Interviewer: The target is a head decoration protein from Deferribacterales: MATVNGIIGHQTVTDKSVIDDRHPAVIRFKQFKADNGTIPAGEIVALDANGYVVSYDPASAATEATPVGVCIMDTDTSKDTIGNVVVHGTVIGKNLLTNGTASKPEETAALEANTLIWSF

The starting design is a 66-residue minibinder: QKLEIEYSEAFFQSMEAIEIQVFLKIALEYARKNGVTRLSLEELERVYAENRDEIERRVREIRASN

Predicted complex (target, then binder):
């Protein structure tokens, strides 16, 4: 991977807010799995077996069932595999997504149980 | 409503997370007003520079309400 300071990213900006800011958020640039569709802003994410960012999958028997953060901008993984993930802080709970659909309480609970992120 | 942006990690690393969120909303407003769907790295940075005071004001408002 190129150095993080030299990376030119391509992102889609929408009018969706993810960050709550009651506790300031920490954002990390992370490598997303290539050719894995568009990961939308607000999507709870996990890591696949290779450590690449994918959508959190509560039905998985593997690492994809363990949330690691929240995606903050729509990331089209066919165009760019570098994206921004909140790994700590507070997020807007009503805007969280699991596989593109509003997260259920148990999915939000899984995020809070496995990360240093709280939803409001 | 969507806007495509080109950005560097170093540029975003210079900002707090809430500043990034506020800035991107302002960039979307700029794009809407000017009829553009895409901002290059240079254009994005110019929009930031031209709107720094408004970004700071909105962040202060958010923090004051928390």
């Amino acid at each position: 991977m190129a150095t993080v300071n030299g990376i030119i990213g391509h992102q889609t900006v929408t009018d969706k807010s993810v960050i709550d800011d009651r506790h300031p958020a920490v954002i990390r640039f992370k490598q997303f799995k290539a050719d894995n569709g568009t990961i939308p802003a607000g999507e709870i994410v996990a890591l696949d077996a290779n450590g690449y960012v994918v959508s959190y999958d509560p039905a998985s028997a593997a690492t994809e069932a363990t949330p690691v953060g929240v995606c903050i901008m729509d990331t089209d993984t066919s165009k760019d595999t570098i994206g921004n993930v909140v790994v700590h802080g507070t997020v807007i709970g009503k805007n969280l997504l699991t596989n593109g659909t509003a997260s259920k309480p148990e999915e939000t609970a899984a995020l809070e149980a496995n990360t240093l992120i709280w939803s409001f | 409503q969507k806007l495509e942006i080109e950005y560097s990690e170093a540029f975003f690393q210079s900002m707090e997370a809430i500043e990034i969120q506020v800035f991107l909303k302002i960039a979307l407003e700029y794009a809407r007003k000017n009829g553009v769907t895409r901002l290059s790295l240079e254009e994005l940075e110019r929009v930031y520079a031209e709107n720094r005071d408004e970004i700071e004001r909105r962040v202060r408002e958010i923090r004051a309400s928390n």

Where do they meet?

Designer: The binder's strand pairs with the target's Ile7 to Val13 stretch, while its helices lie against target residues including Asp15, Ile19, Phe29 and Met73. All structures and binding effects here are computed, so they are plausible estimates rather than measurements.

Interviewer: What happens on changing the binder's leucine 3 to asparagine?

Designer: Leu3 shares a backbone hydrogen bond with target Val13. The edit is a large predicted loss, and the binder can no longer be placed reliably. Asparagine is a poor strand former, so it may undermine the pairing.

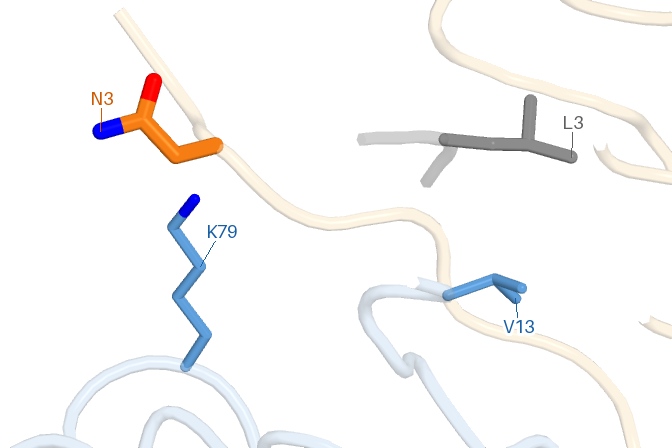
Leucine 3 to asparagine, overlaid on the earlier pose, with the old side chain gray, the new one orange, and target Val13 and Lys79 blue. Throughout, dashed lines are the polar contacts of just the one model drawn; only those that persist from model to model count as bonds in the text.

Interviewer: And glutamine 1 to threonine, leucine 3 to valine and glutamine 13 to arginine?

Designer: Gln1 grazes target Val13 to Asp15, Leu3 pairs with Val13, and Gln13 has no lasting contact. The combination is predicted to be harmless, but is not kept. Val3 preserves the backbone bond, which fits valine's preference for strands.

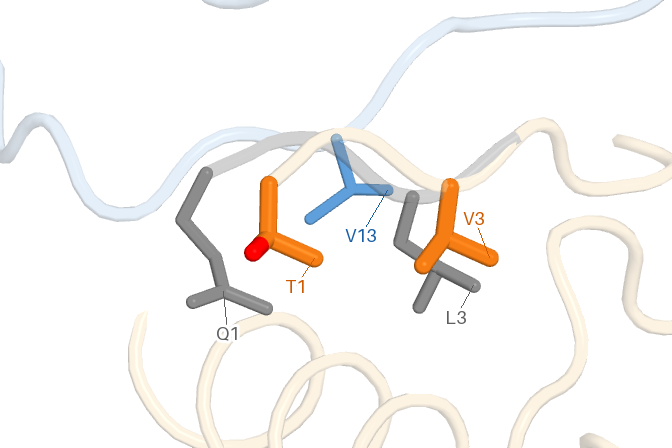
Leucine 3 to valine and glutamine 1 to threonine, with target Val13.

Interviewer: What about glutamate 9 to aspartate?

Designer: Glu9 bonds backbone to backbone with target Ile7 and touches Phe29. Predicted affinity is about unchanged, so glutamate stays. Asp9 loses that bond but meets target Ile8 as well as Phe29, perhaps an even trade.

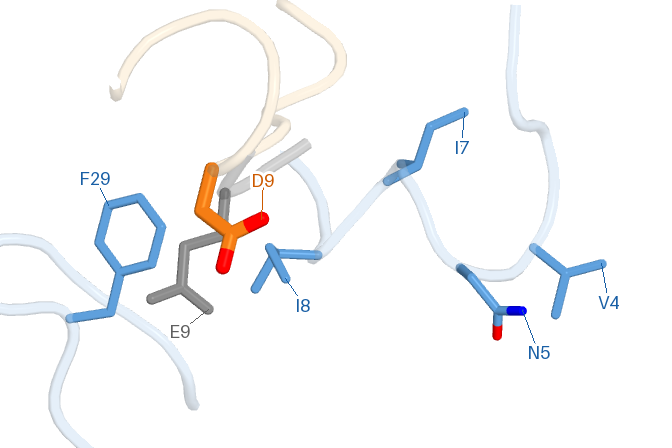
Glutamate 9 to aspartate, with target Ile7, Ile8 and Phe29.

Interviewer: Tyrosine 7 to asparagine?

Designer: Tyr7 lies against target Gly9, His10, Gln11 and Phe29, hydrogen bonding to Gly9 and Asn84. The edit is predicted to be helpful, and this variant becomes the working design. Asn7 adds a backbone bond to target Ile8, so the smaller residue may let the strands pair more fully.

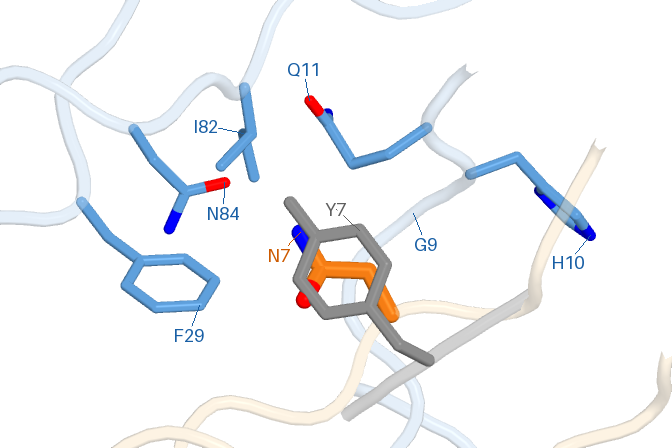
Tyrosine 7 to asparagine, with target Gly9, Gln11, Phe29 and Asn84.

Interviewer: From there, glutamate 9 to arginine?

Designer: Glu9 now rests on target Phe29. Predicted affinity is lower with arginine. Arg9 keeps that contact and adds a backbone bond to target Gly6, so the contacts don't readily explain the loss.

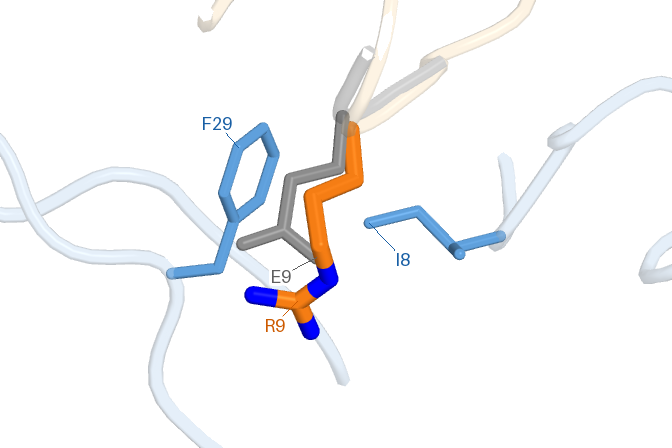
Glutamate 9 to arginine, with target Ile8 and Phe29.

Interviewer: How does glutamate 6 to histidine fare?

Designer: Glu6 touches target Ile7 and His10. Replacing it is predicted to be harmful. His6 hydrogen bonds to target His10 but leaves Ile7, whose nonpolar contact may matter more.

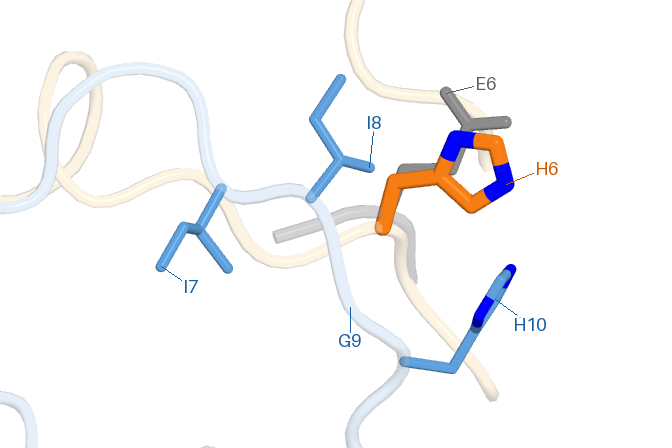
Glutamate 6 to histidine, with target Ile7 and His10.

Interviewer: What about glutamate 6 to proline, glutamate 9 to arginine and phenylalanine 12 to methionine?

Designer: On the target, Glu6 touches Ile7 and His10, Glu9 touches Phe29, and Phe12 touches Phe29 and Met73. This is a predicted gain, and all three carry forward. Pro6 keeps target Ile7, Arg9 and Met12 meet Phe29, and binder Asn7 gains a bond to the target's Ile82 backbone. Proline may stiffen a useful conformation. Since arginine alone is a predicted loss, its partners presumably offset it or change its setting.

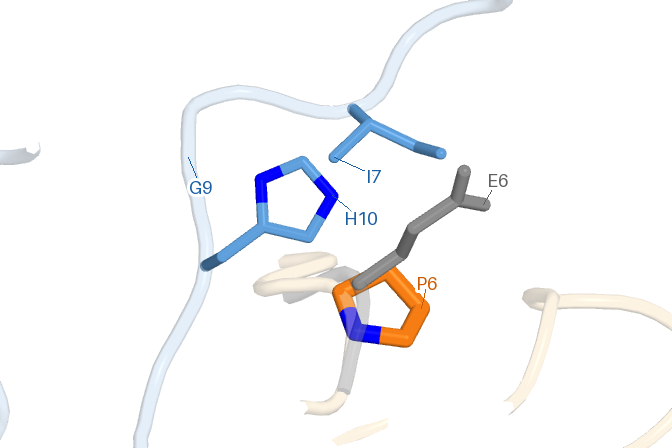
Glutamate 6 to proline, with target Ile7, Gly9 and His10.

Interviewer: And asparagine 7 to tyrosine, arginine 9 to glutamine and methionine 12 to leucine?

Designer: Asn7 bonds to target Ile8, Gly9 and Ile82, and all three binder residues touch Phe29. Predicted affinity is far lower. Tyr7 touches more of the target but trades the Ile82 bond for one to Asn84, Leu12 has no stable contact, and binder Lys25 loses its salt bridge to target Asp15. That fits the earlier preference for asparagine, though the blame can't be divided.

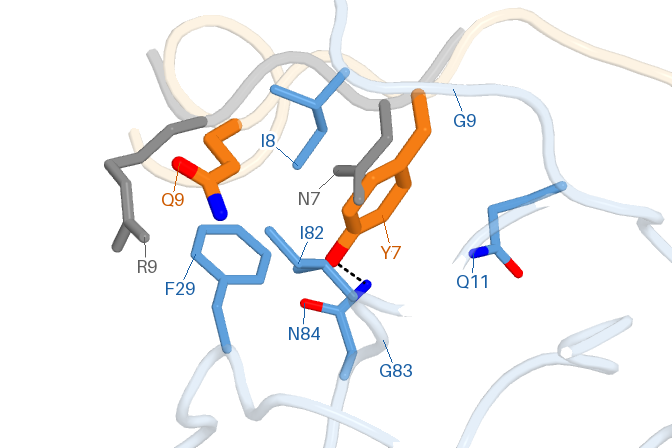
Asparagine 7 to tyrosine and arginine 9 to glutamine, with target Phe29, Ile82 and Asn84.

Interviewer: Arginine 9 to phenylalanine, isoleucine 18 to tyrosine and isoleucine 20 to tyrosine?

Designer: Arg9 meets target Phe29, Ile18 meets Ile19 and Asp21, and Ile20 just brushes Ile27. The set is predicted to be harmful. Phe9 keeps Phe29, Tyr18 reaches target His23 and Pro24, and Tyr20 lies on Ile27 and Met73. However, binder Ala17 loses target Ala25 and Ile27, suggesting that the rings prop the helix away.

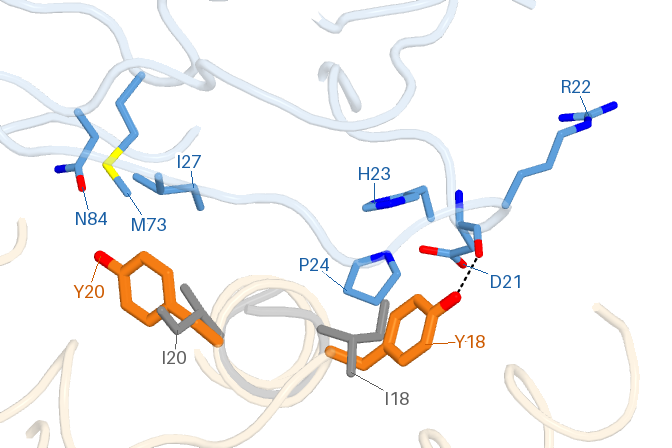
Isoleucine 18 to tyrosine and isoleucine 20 to tyrosine, the old binder overlaid on the new pose, with target Asp21, His23, Ile27 and Met73.

Interviewer: What does leucine 24 to alanine do?

Designer: Leu24 sits against target Val13 and Met73. Predicted affinity is higher, and alanine joins the working design. Ala24 keeps only Val13, which binder Leu28 now also reaches, and binder Asn7 gains a bond to target Asn84. Less bulk may let the helix settle better.

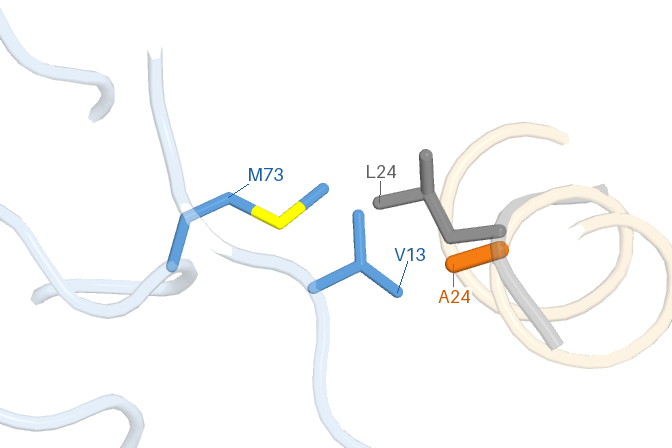
Leucine 24 to alanine, with target Val13 and Met73.

Interviewer: How about glutamate 4 to aspartate, arginine 9 to proline and methionine 12 to phenylalanine?

Designer: Glu4 touches target His10, while Arg9 and Met12 share target Phe29. The result is a predicted loss. Pro9 meets target Ile8 and Phe29, but Asp4 and Phe12 only skim the surface, so thinner packing may be responsible.

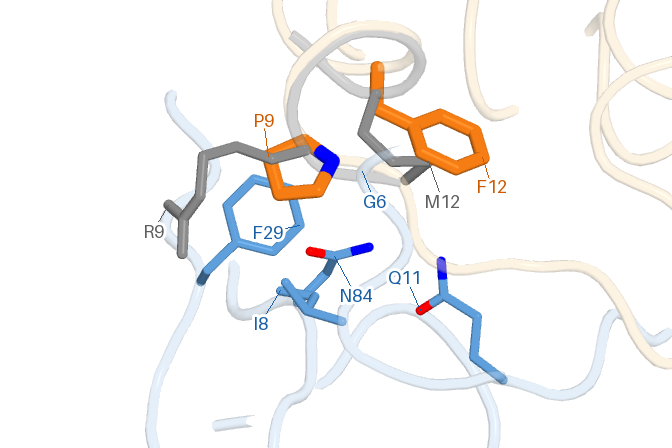
Arginine 9 to proline and methionine 12 to phenylalanine, with target Ile8, Gln11 and Phe29.

Interviewer: Leucine 3 to tyrosine, glutamine 13 to glutamate and glutamate 61 to alanine?

Designer: Leu3 pairs with target Val13, Gln13 now touches target Phe29, and Glu61 has no persistent contact. Together the edits are predicted to be helpful, and all are kept. Their own contacts stay the same, but binder Lys2 gains a salt bridge to target Asp76, and binder Gln21 packs against Val18. The benefit may be indirect, and no single edit can claim it.

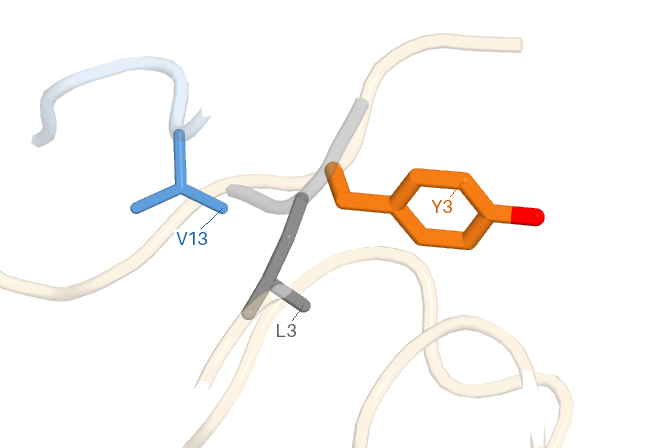
Leucine 3 to tyrosine, with target Val13.

Interviewer: And glutamate 4 to aspartate, isoleucine 20 to valine and asparagine 66 to threonine?

Designer: Glu4 touches target His10 and Gln11 and forms a salt bridge with Lys79. Ile20 grazes target Ile27, Ile72 and Met73, and Asn66 meets target Asp20 and Arg22. The predicted loss is large, leaving no dependable placement. Aspartate may be too short for the salt bridge, but either other edit could contribute.

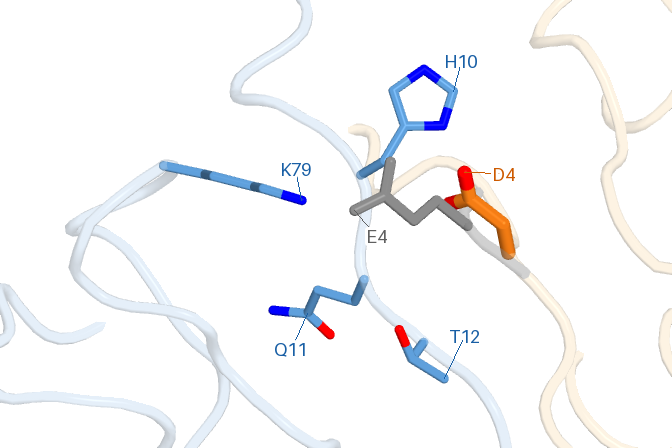
Glutamate 4 to aspartate, with target His10, Gln11 and Lys79.

Interviewer: What about leucine 28 to methionine?

Designer: Leu28 covers target Val13, Thr14 and Asp15. Methionine lowers predicted affinity. It touches the same residues, but the bridge from binder Lys2 to target Asp76 disappears. Branched leucine may hold this region steadier than flexible methionine.

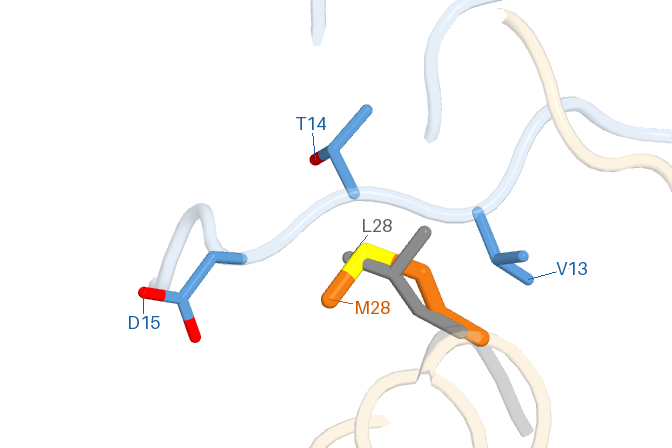
Leucine 28 to methionine, with target Val13, Thr14 and Asp15.

Interviewer: Proline 6 to glutamine, isoleucine 20 to threonine and leucine 28 to glutamate?

Designer: Pro6 rests on target Ile7, Ile20 skims the patch around target Ile27, and Leu28 covers target Val13 to Asp15. This variant is predicted to be very harmful, and its position is uncertain. All three edits make nonpolar sites polar, and Glu28 might also repel target Asp15.

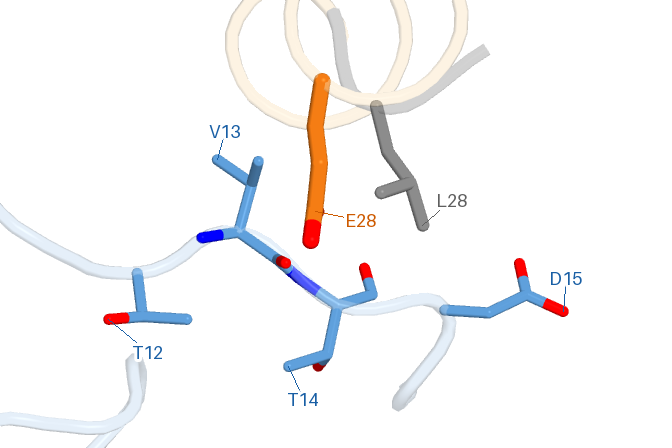
Leucine 28 to glutamate, overlaid on the earlier pose, with target Val13, Thr14 and Asp15.

Interviewer: And alanine 17 to leucine, glutamine 21 to leucine and alanine 24 to tyrosine?

Designer: Ala17 touches target Ala25 and Ile27, Gln21 bonds to the target backbone at Val18 and Ile19, and Ala24 meets target Val13. Predicted affinity is much lower, with no trustworthy arrangement to inspect. Leucine cannot make glutamine's side-chain hydrogen bonds, and enlarging both alanines probably crowds the helix face.

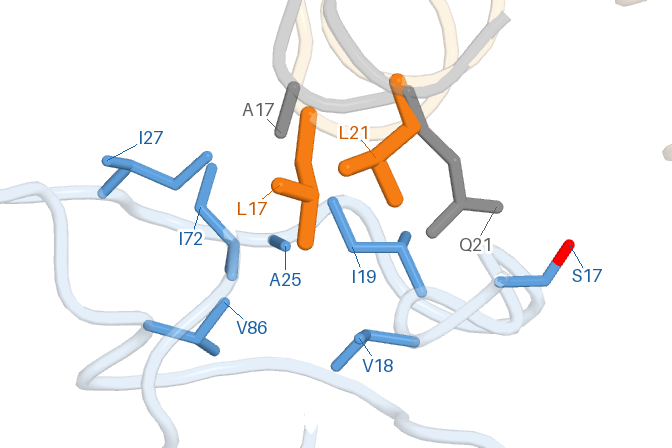
Glutamine 21 to leucine and alanine 17 to leucine, overlaid on the earlier pose, with target Val18, Ile19, Ala25 and Ile27.

Interviewer: Which design comes out best?

Designer: The working design carrying Tyr3, Pro6, Asn7, Arg9, Met12, Glu13, Ala24 and Ala61. It is a large predicted gain over the start, with a confidently modelled interface: QKYEIPNSRAFMESMEAIEIQVFAKIALEYARKNGVTRLSLEELERVYAENRDEIERRVRAIRASN

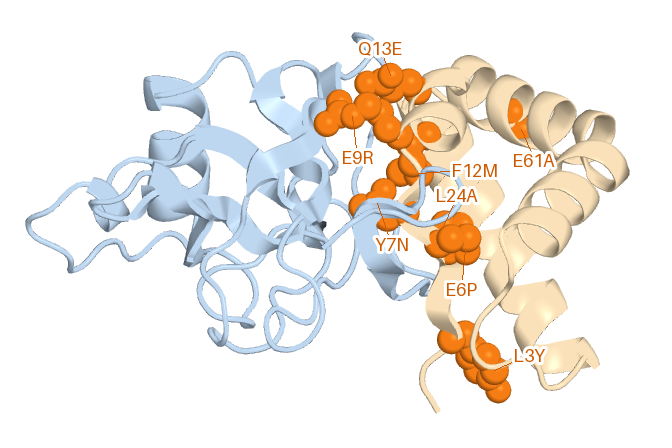
The whole final complex, with the target pale blue, the binder pale orange and side chains that differ from the start as orange spheres.

Interviewer: What does this target want from a binder?

Designer: The predictions favor a strand whose positions 3, 5 and 7 pair with the target backbone from Ile8 to Val13. That means a strand-friendly residue at 3 and asparagine over tyrosine at 7. On the long helix, they favor small alanine at 24 and leucine at 28, both against target Val13.

Less certainly, because the evidence comes mostly from combined edits, they favor glutamate at 4 near target Lys79, proline at 6 on target Ile7, and positions 9, 12 and 13 around target Phe29. The same caution applies to alanine at 17 and a hydrogen-bonding glutamine at 21.

They argue against asparagine at 3, histidine at 6 and methionine at 28, and probably against shortening Glu4, placing an acid beside target Asp15, or loading the helix face with bulky rings.